User: The target is an Hsp20/alpha crystallin family protein from a Chloroflexota bacterium; the sequence may be one domain of it.
Target sequence: MANDDEWQREMERYLAHFRRAGKRPTIIFTHHAAPSPVWTPALDMYETAEAIVVLFDVAGVQAEQTEVHAEPHTLTIRGVRRERYGTDRADEQRNYHALEIPYGRFERTVNLPPGVDTAAAHASYRDGLLEITLPKRLPRQVPIVAESQTGTP
Starting nanobody sequence: EVQLLESGGGLVQPGGSLRLSCAASGRTSSIKAMGWFRQAPGKGREFVATIKWSDGRTYYGDSVKGRFTISRDNSKNTAYLQMNSLRAEDTAVYYCAAAVNINLIPYNDRFYKYWGQGTQVTVSS

Predicted complex (target, then binder):
């Protein structure tokens, strides 16, 4: 949260500097950045009668390159969101009027409520949403042990 | 890199059976799941079945549940799809796929990094 706000403010100050100088920035952050910041995808998490569902907002991400790892009490996603303009229009000069979409490495870990079967969890990716469905465990029946098993009806 | 080679496709009568194989080679230790998808003419790619490599858990598309069985042989890095009670609507090109970055059940083809060339299955009288 605070790191995302700080990044946005730093980006806006940087772009304002170029606007005052009458210059256009060109892919500057790939050459001058300290270790790339890890951005945190937004999520919704909800419960149904059958499952816990986590929706991650990861529009533009390649799902086959995204790590999705479920542990008994946590769910972690990791990956990279690459800027499209850097691959399709590398020779285009750009004068940004807003620059808010985070790119680069992302990571998010969430705590899972008890009673989910993470071994049976499944994932789907649709419309930029990564949907993780974690089925609830069925209640276990405790066997009733009769004190006499030998012929007492 | 991982390479996938499918085999076992062919022509079969309705009600018949067929077994597909998918052999993986290369950096096979990275495989987390292997699955099968199919594509009939004029249709999108449909999820058929997948198996988690770590624990052997299996999942099936609704249209094949109860008729198809996915299995694995870890010593050969091979997944198998046993297709029983075949119907005309099972006619498609069947693709093997491997996922390497996910320890959950990957339902979408977009989770699979490596793909085979496809093998044709035709069910007709």
């Amino acid at each position: 949260m605070a790191n995302d706000d700080e990044w946005q403010r730093e980006m806006e100050r940087y772009l304002a500097h170029f606007r005052r100088a009458g210059k256009r920035p060109t892919i500057i952050f790939t050459h001058h950045a300290a270790p790339s910041p890890v951005w945190t995808p937004a999520l919704d998490m909800y419960e149904t009668a059958e499952a816990i569902v986590v929706l991650f907002d990861v529009a533009g991400v390649q799902a086959e390159q995204t790590e999705v790892h479920a542990e008994p009490h946590t769910l972690t996603i990791r990956g990279v969101r690459r800027e499209r303009y850097g691959t399709d229009r590398a020779d285009e000069q750009r004068n940004y009027h807003a620059l808010e979409i985070p790119y680069g490495r992302f990571e998010r870990t969430v705590n899972l409520p008890p009673g989910v079967d993470t071994a049976a969890a499944h994932a789907s990716y649709r419309d930029g949403l990564l949907e993780i469905t974690l089925p609830k465990r069925l209640p276990r029946q405790v066997p009733i042990v009769a004190e006499s098993q030998t012929g007492t009806p | 890199e991982v390479q996938l080679l499918e085999s076992g496709g062919g022509l079969v009568q309705p009600g018949g059976s067929l077994r597909l194989s998918c052999a993986a080679s290369g950096r096979t230790s990275s495989i987390k799941a292997m699955g099968w998808f199919r594509q009939a003419p004029g249709k999108g790619r449909e999820f058929v079945a997948t198996i988690k490599w770590s624990d052997g858990r299996t999942y099936y598309g609704d249209s094949v549940k109860g008729r198809f069985t996915i299995s694995r042989d870890n010593s050969k890095n091979t997944a198998y799809l046993q297709m029983n009670s075949l119907r005309a609507e099972d006619t498609a090109v069947y693709y093997c796929a491997a996922a390497v970055n996910i320890n959950l059940i990957p339902y979408n083809d977009r989770f699979y990094k490596y793909w085979g060339q496809g093998t044709q299955v035709t069910v007709s009288s």
Structures here are modelled, and whether an edit strengthens, weakens or preserves binding is likewise a computed judgement, not a measurement. Residues are numbered sequentially along each chain. Step 1 edits the starting design with I105V, in CDR3. What does I105 do, and how does the edit fare?

Expert: The backbone of binder I105 H-bonds with the target's A121 and A123, while its side chain packs against A121 and H122. I105V strongly underperforms in silico, so the starting design remains the best design so far. The model finds no dependable placement for the variant, so its new contacts can't be read. Valine is smaller, and probably fills this spot less well.

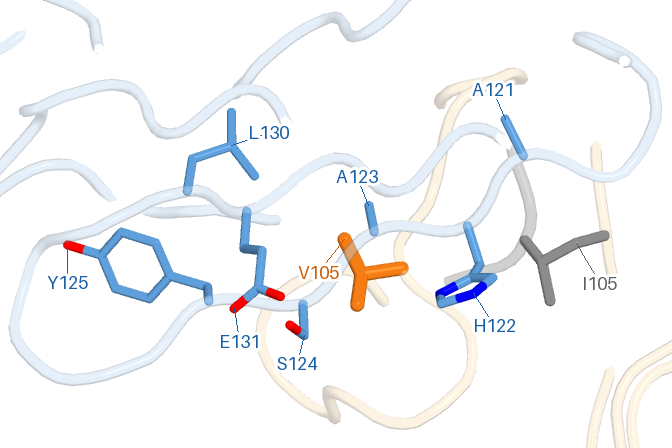
I105V laid onto the earlier pose, near target residues A121, H122 and A123; the old side chain is gray, the new one orange and the target blue. Only one of the repeated predictions is pictured each time, with dashes for its possible hydrogen bonds; the text goes by what most predictions agree on, which may be fewer bonds.

User: Step 2 is N101K, also in CDR3 and made on the same starting design. What is at stake there?

Expert: N101 reaches the backbone of the target's E64 with a side-chain H-bond, packs against E67, and pairs backbone to backbone with V68. The edit is predicted to be severely damaging and isn't kept. No reliable interface emerges for K101. Lysine's positive charge should suit E64 and E67, so charge doesn't explain the loss; its greater length may be the problem.

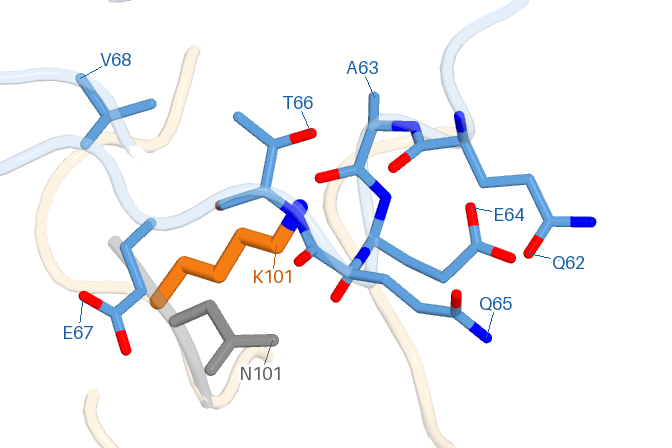
N101K laid onto the earlier pose, close to the target's E64, E67 and V68.

User: Step 3 moves to CDR2 with R57T, again on the starting design. What does the arginine contribute?

Expert: R57 forms a salt bridge with the target's D117, H-bonds to the backbone of A119 and packs against A119. R57T is predicted to destabilize the complex strongly, and the best design so far is unchanged. The new contacts are unresolved. Threonine is short and uncharged, so it can't replace the salt bridge, a likely part of the cost.

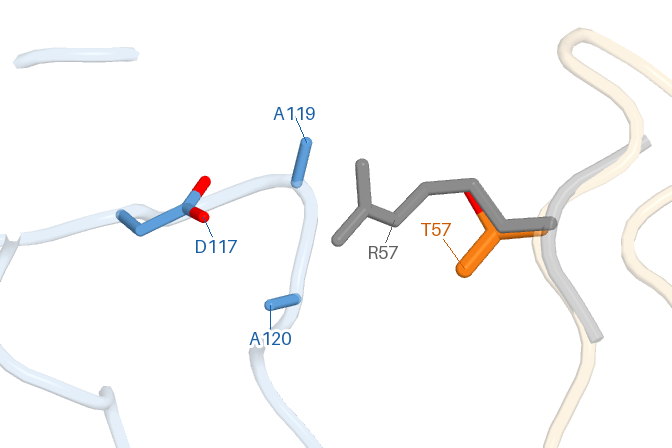
R57T laid onto the earlier pose, beside D117, A119 and A120 of the target.

User: Step 4 is I102L in CDR3. Both residues are hydrophobic and similar in size. Does the swap matter?

Expert: I102 packs against the target's V68. Replacing it underperforms by a wide margin in silico, and the starting design still leads. The model can't settle where the variant sits. Leucine carries its branch in a different place, which may spoil the fit, but a single packing contact doesn't really account for so large a drop.

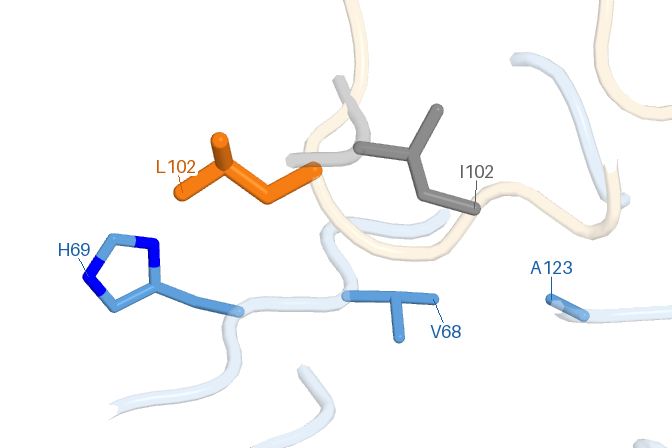
I102L laid onto the earlier pose, facing V68, H69 and A123 of the target.

User: Step 5 is Y107W, which puts a larger aromatic into CDR3. What does Y107 touch, and what follows?

Expert: Y107 packs against the target's H122, and its backbone H-bonds with A123. Y107W is predicted to be highly damaging, so the tyrosine stays. No trustworthy contacts can be assigned to W107. Since tryptophan is bulkier, crowding is a reasonable guess.

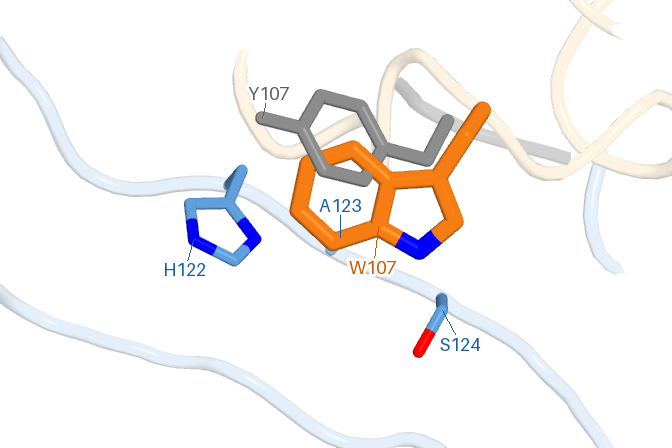
Y107W laid onto the earlier pose, around the target's H122, A123 and S124.

User: Step 6 returns to CDR2 with R57K, which keeps the positive charge opposite D117. Is charge enough?

Expert: The arginine being replaced has the salt bridge to D117 as well as the H-bond and packing at A119. The prediction says charge isn't enough: R57K strongly destabilizes the modelled complex, and the best design so far keeps R57. The variant's interface is left undefined. Lysine has a smaller charged group with fewer ways to H-bond, so it may not serve D117 and A119 together.

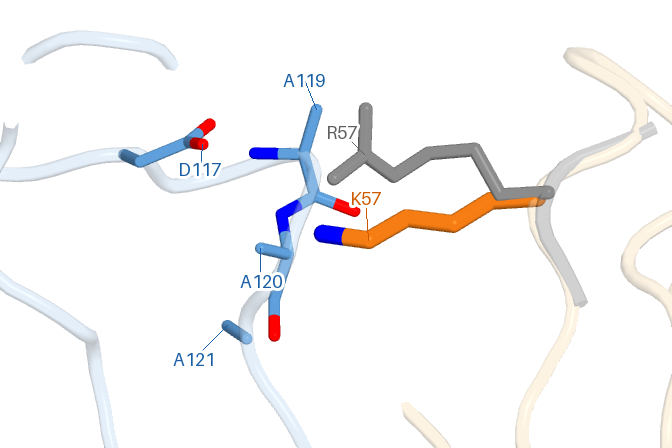
R57K laid onto the earlier pose, near the target's D117, A119, A120 and A121.

User: Step 7 is Y59I, another CDR2 edit on the starting design. Is Y59 much involved?

Expert: Only marginally: it sits at the fringe of the target's A119 and A120. Even so, Y59I underperforms heavily in silico and is dropped. The model gives no usable placement for I59. The edit removes an aromatic ring and a hydroxyl, but such slight contacts don't explain the size of the loss.

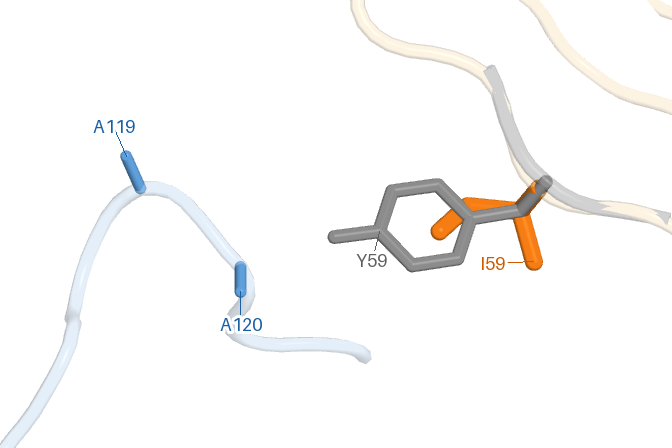
Y59I laid onto the earlier pose, by A119 and A120 of the target.

User: Step 8 is I105S, a small polar residue where I105 packs on A121 and H122 and pairs its backbone with A121 and A123. How is it judged?

Expert: It is predicted to be severely damaging, and I105 is retained. No new contacts can be trusted. Serine is smaller and more polar than isoleucine, so it probably gives up hydrophobic packing.

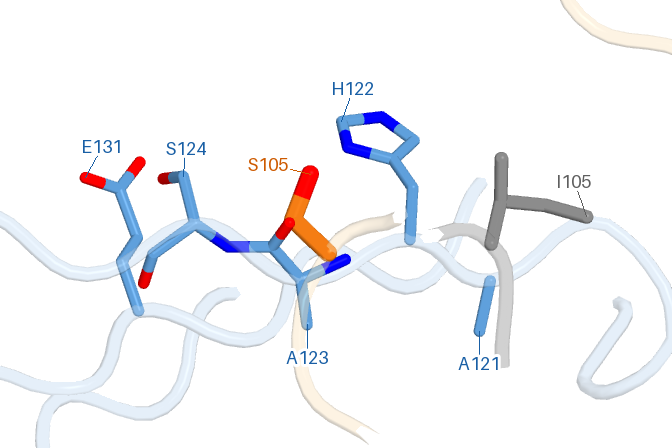
I105S laid onto the earlier pose, with the target's A121, H122 and A123 nearby.

User: Step 9 is I105P at the same position, with the same packing and backbone pairing at stake. What does proline do?

Expert: I105P is strongly destabilizing by prediction, leaving the starting design in front. Once more the binder's position is unresolved. Proline is rigid and lacks a backbone N–H, so it may disturb the pairing with A121 and A123 as well as the packing.

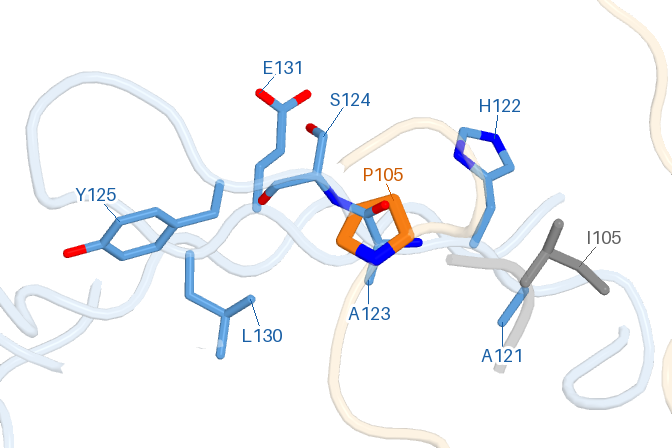
I105P laid onto the earlier pose, next to A121, H122 and A123 of the target.

User: Step 10 is R57L. It trades the arginine that meets D117 and A119 for a hydrophobic side chain. Does it hold up?

Expert: No, it falls far behind in silico, and R57 remains. The modelled position of L57 is too uncertain to interpret. Leucine can pack, but it can neither form the salt bridge to D117 nor H-bond through its side chain, which probably matters here.

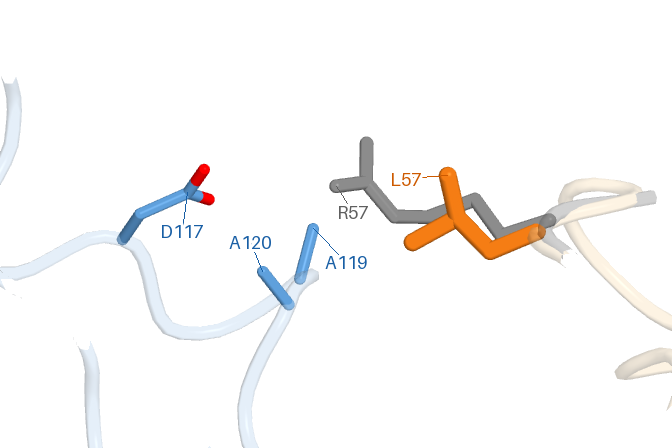
R57L laid onto the earlier pose, beside the target's D117, A119 and A120.

User: Step 11 is F111K in CDR3, still on the starting design. What surrounds F111?

Expert: F111 packs against five target residues: A63, A123, S124, Y125 and L130. F111K is predicted to be very damaging, and it isn't carried forward. No dependable contacts replace the old ones. A charged lysine is a poor match for this largely hydrophobic patch, the likeliest reason for the drop.

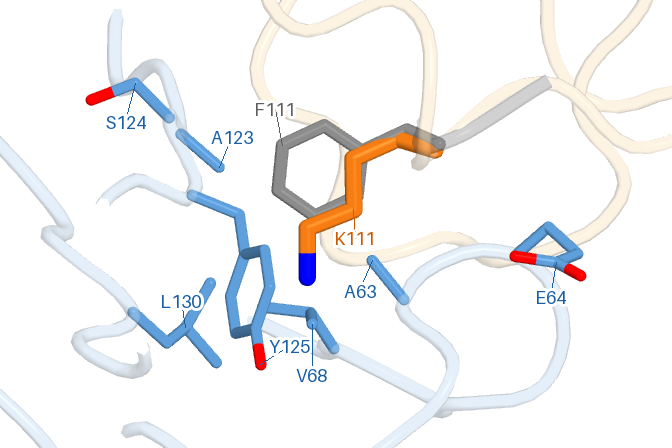
F111K laid onto the earlier pose, among A63, A123, Y125 and L130 of the target.

User: Step 12 is L104I in CDR3, once more a swap between hydrophobic residues of similar size. What does L104 touch, and what changes?

Expert: L104 packs against the target's V68, H69, A70, A121, H122 and I132. L104I clearly outperforms in silico and becomes the best design so far. I104 keeps V68, A121, H122 and I132, gains A123, and gives up H69 and A70. Isoleucine branches closer to the backbone, which may suit this surface better, though the contact list alone doesn't prove it.

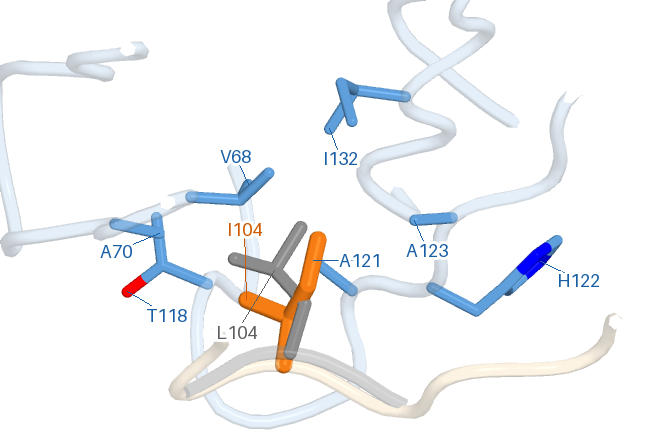
L104I in its modelled pose, with V68, A121, H122, A123 and I132 of the target.

User: Step 13 builds on that design with Y107L. Y107 packs on H122 and pairs its backbone with A123. How does leucine compare?

Expert: Y107L is predicted to be advantageous, by a plain margin, and the best design so far now carries both I104 and L107. L107 still packs on the target's H122, adds packing on A123, and keeps the backbone H-bond there. Binder Y59 also now packs on H122. A smaller, flexible hydrophobic side chain probably fits more easily than the aromatic ring.

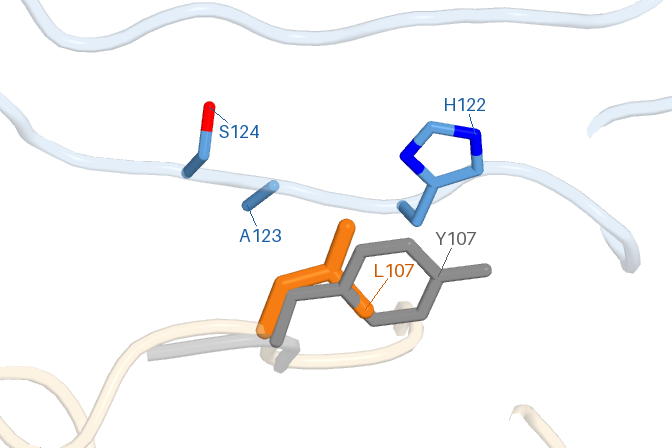
Y107L in its modelled pose, against the target's H122, A123 and S124.

User: Step 14 adds R110L to that design. R110, in CDR3, pairs its backbone with E64 and packs on Y125. Is its charge needed?

Expert: Apparently not: R110L is predicted to be tolerated, with binding about level. It offers no clear gain, so R110 stays in the best design so far. L110 keeps both the backbone H-bond with the target's E64 and the packing on Y125, which fits the neutral result.

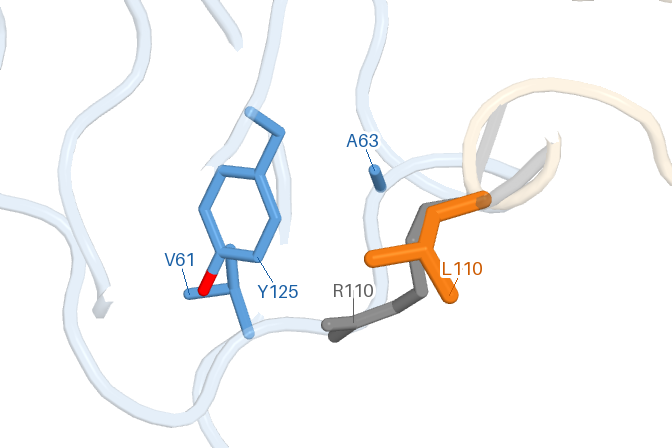
R110L in its modelled pose, near V61, A63 and Y125 of the target.

User: Step 15 is Y112Q, also in CDR3 and also on the I104 and L107 design. Does Y112 do much?

Expert: It makes only a glancing contact with the target's E64. Y112Q is nonetheless predicted to be strongly destabilizing and is rejected. Q112 has the same faint contact with E64, but the binder's modelled placement shifts. Direct contacts don't explain the loss; the tyrosine may matter within the binder itself.

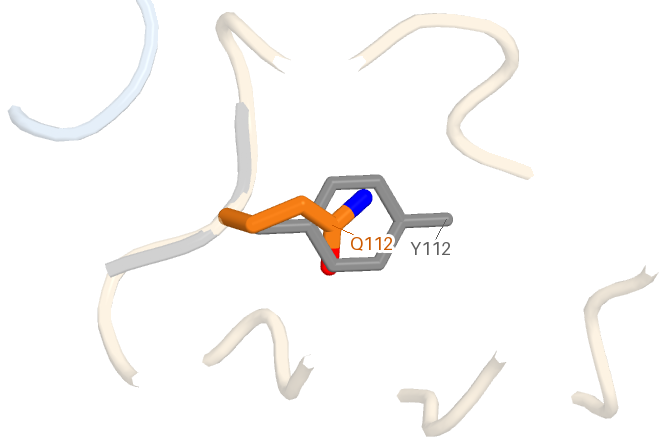
Y112Q in its modelled pose, where no target residue lies close enough to be drawn.

User: Step 16 is I104V, again on the I104 and L107 design. I104 packs on V68, A121, H122, A123 and I132. What does trimming it do?

Expert: Valine performs on a par with isoleucine in silico, so the best design so far keeps I104. V104 still packs on the target's V68, A121 and H122 but loses A123 and I132. Being smaller, it reaches less, yet the prediction registers no clear penalty.

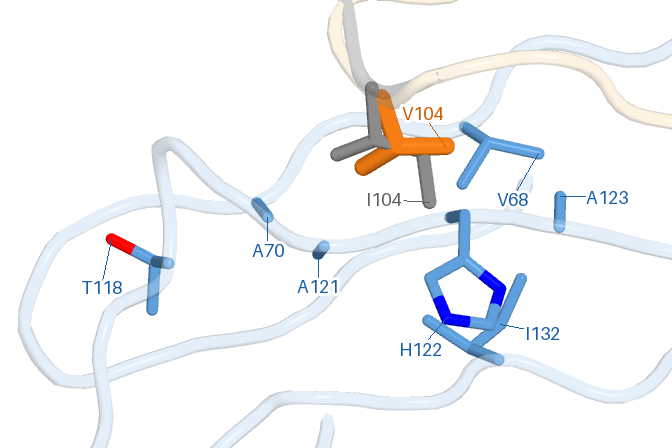
I104V in its modelled pose, with V68, A121, H122, A123 and I132 of the target.

User: Which design is best overall?

Expert: The one combining L104I+Y107L, which is predicted to be far better than the start.
Final nanobody sequence: EVQLLESGGGLVQPGGSLRLSCAASGRTSSIKAMGWFRQAPGKGREFVATIKWSDGRTYYGDSVKGRFTISRDNSKNTAYLQMNSLRAEDTAVYYCAAAVNINIIPLNDRFYKYWGQGTQVTVSS

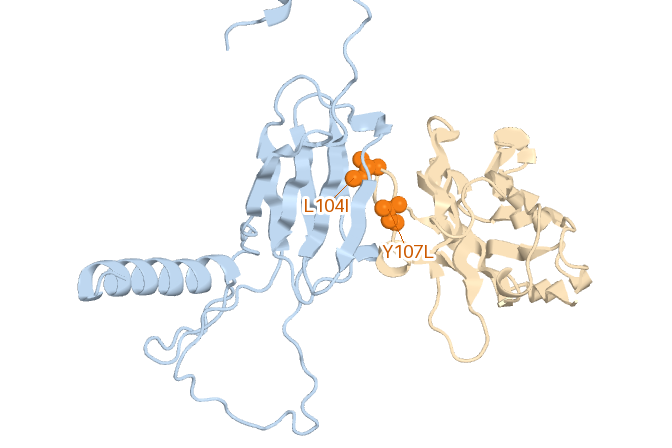
The whole final complex, with the target pale blue, the binder pale orange, and the side chains changed by L104I and Y107L as orange spheres.

User: So what does this target want from a binder?

Expert: The predictions favor a CDR3 that pairs its backbone with the target's E64, V68, A121 and A123 while setting hydrophobic side chains between those contacts. Position 105 favors isoleucine; valine, serine and proline all do far worse. Position 104 favors isoleucine over leucine, with valine about equal. At 107, leucine beats tyrosine, while tryptophan does badly, though it was judged before L104I was in place. F111 suits the patch around A63, A123, Y125 and L130, where lysine is a poor choice.

The polar contacts are selective too. In CDR2, R57 serves D117 and A119, and threonine, lysine and leucine all fail to replace it, so positive charge alone isn't enough. N101 is favored over lysine beside E64 and E67, and I102 over leucine against V68. Position 110 is more forgiving, since leucine matches arginine.

Y59 and Y112 deserve caution: replacing them with isoleucine and glutamine, respectively, is predicted to be costly, although neither touched the target much when it was edited. K52, N103, N108 and K113 also contact the target, but no edit tests them, so their importance remains open. Overall, the predictions favor keeping R57, N101, I102, I105 and F111, fitting compact hydrophobic side chains at 104 and 107, and avoiding extra bulk at 107 or a charge at 111.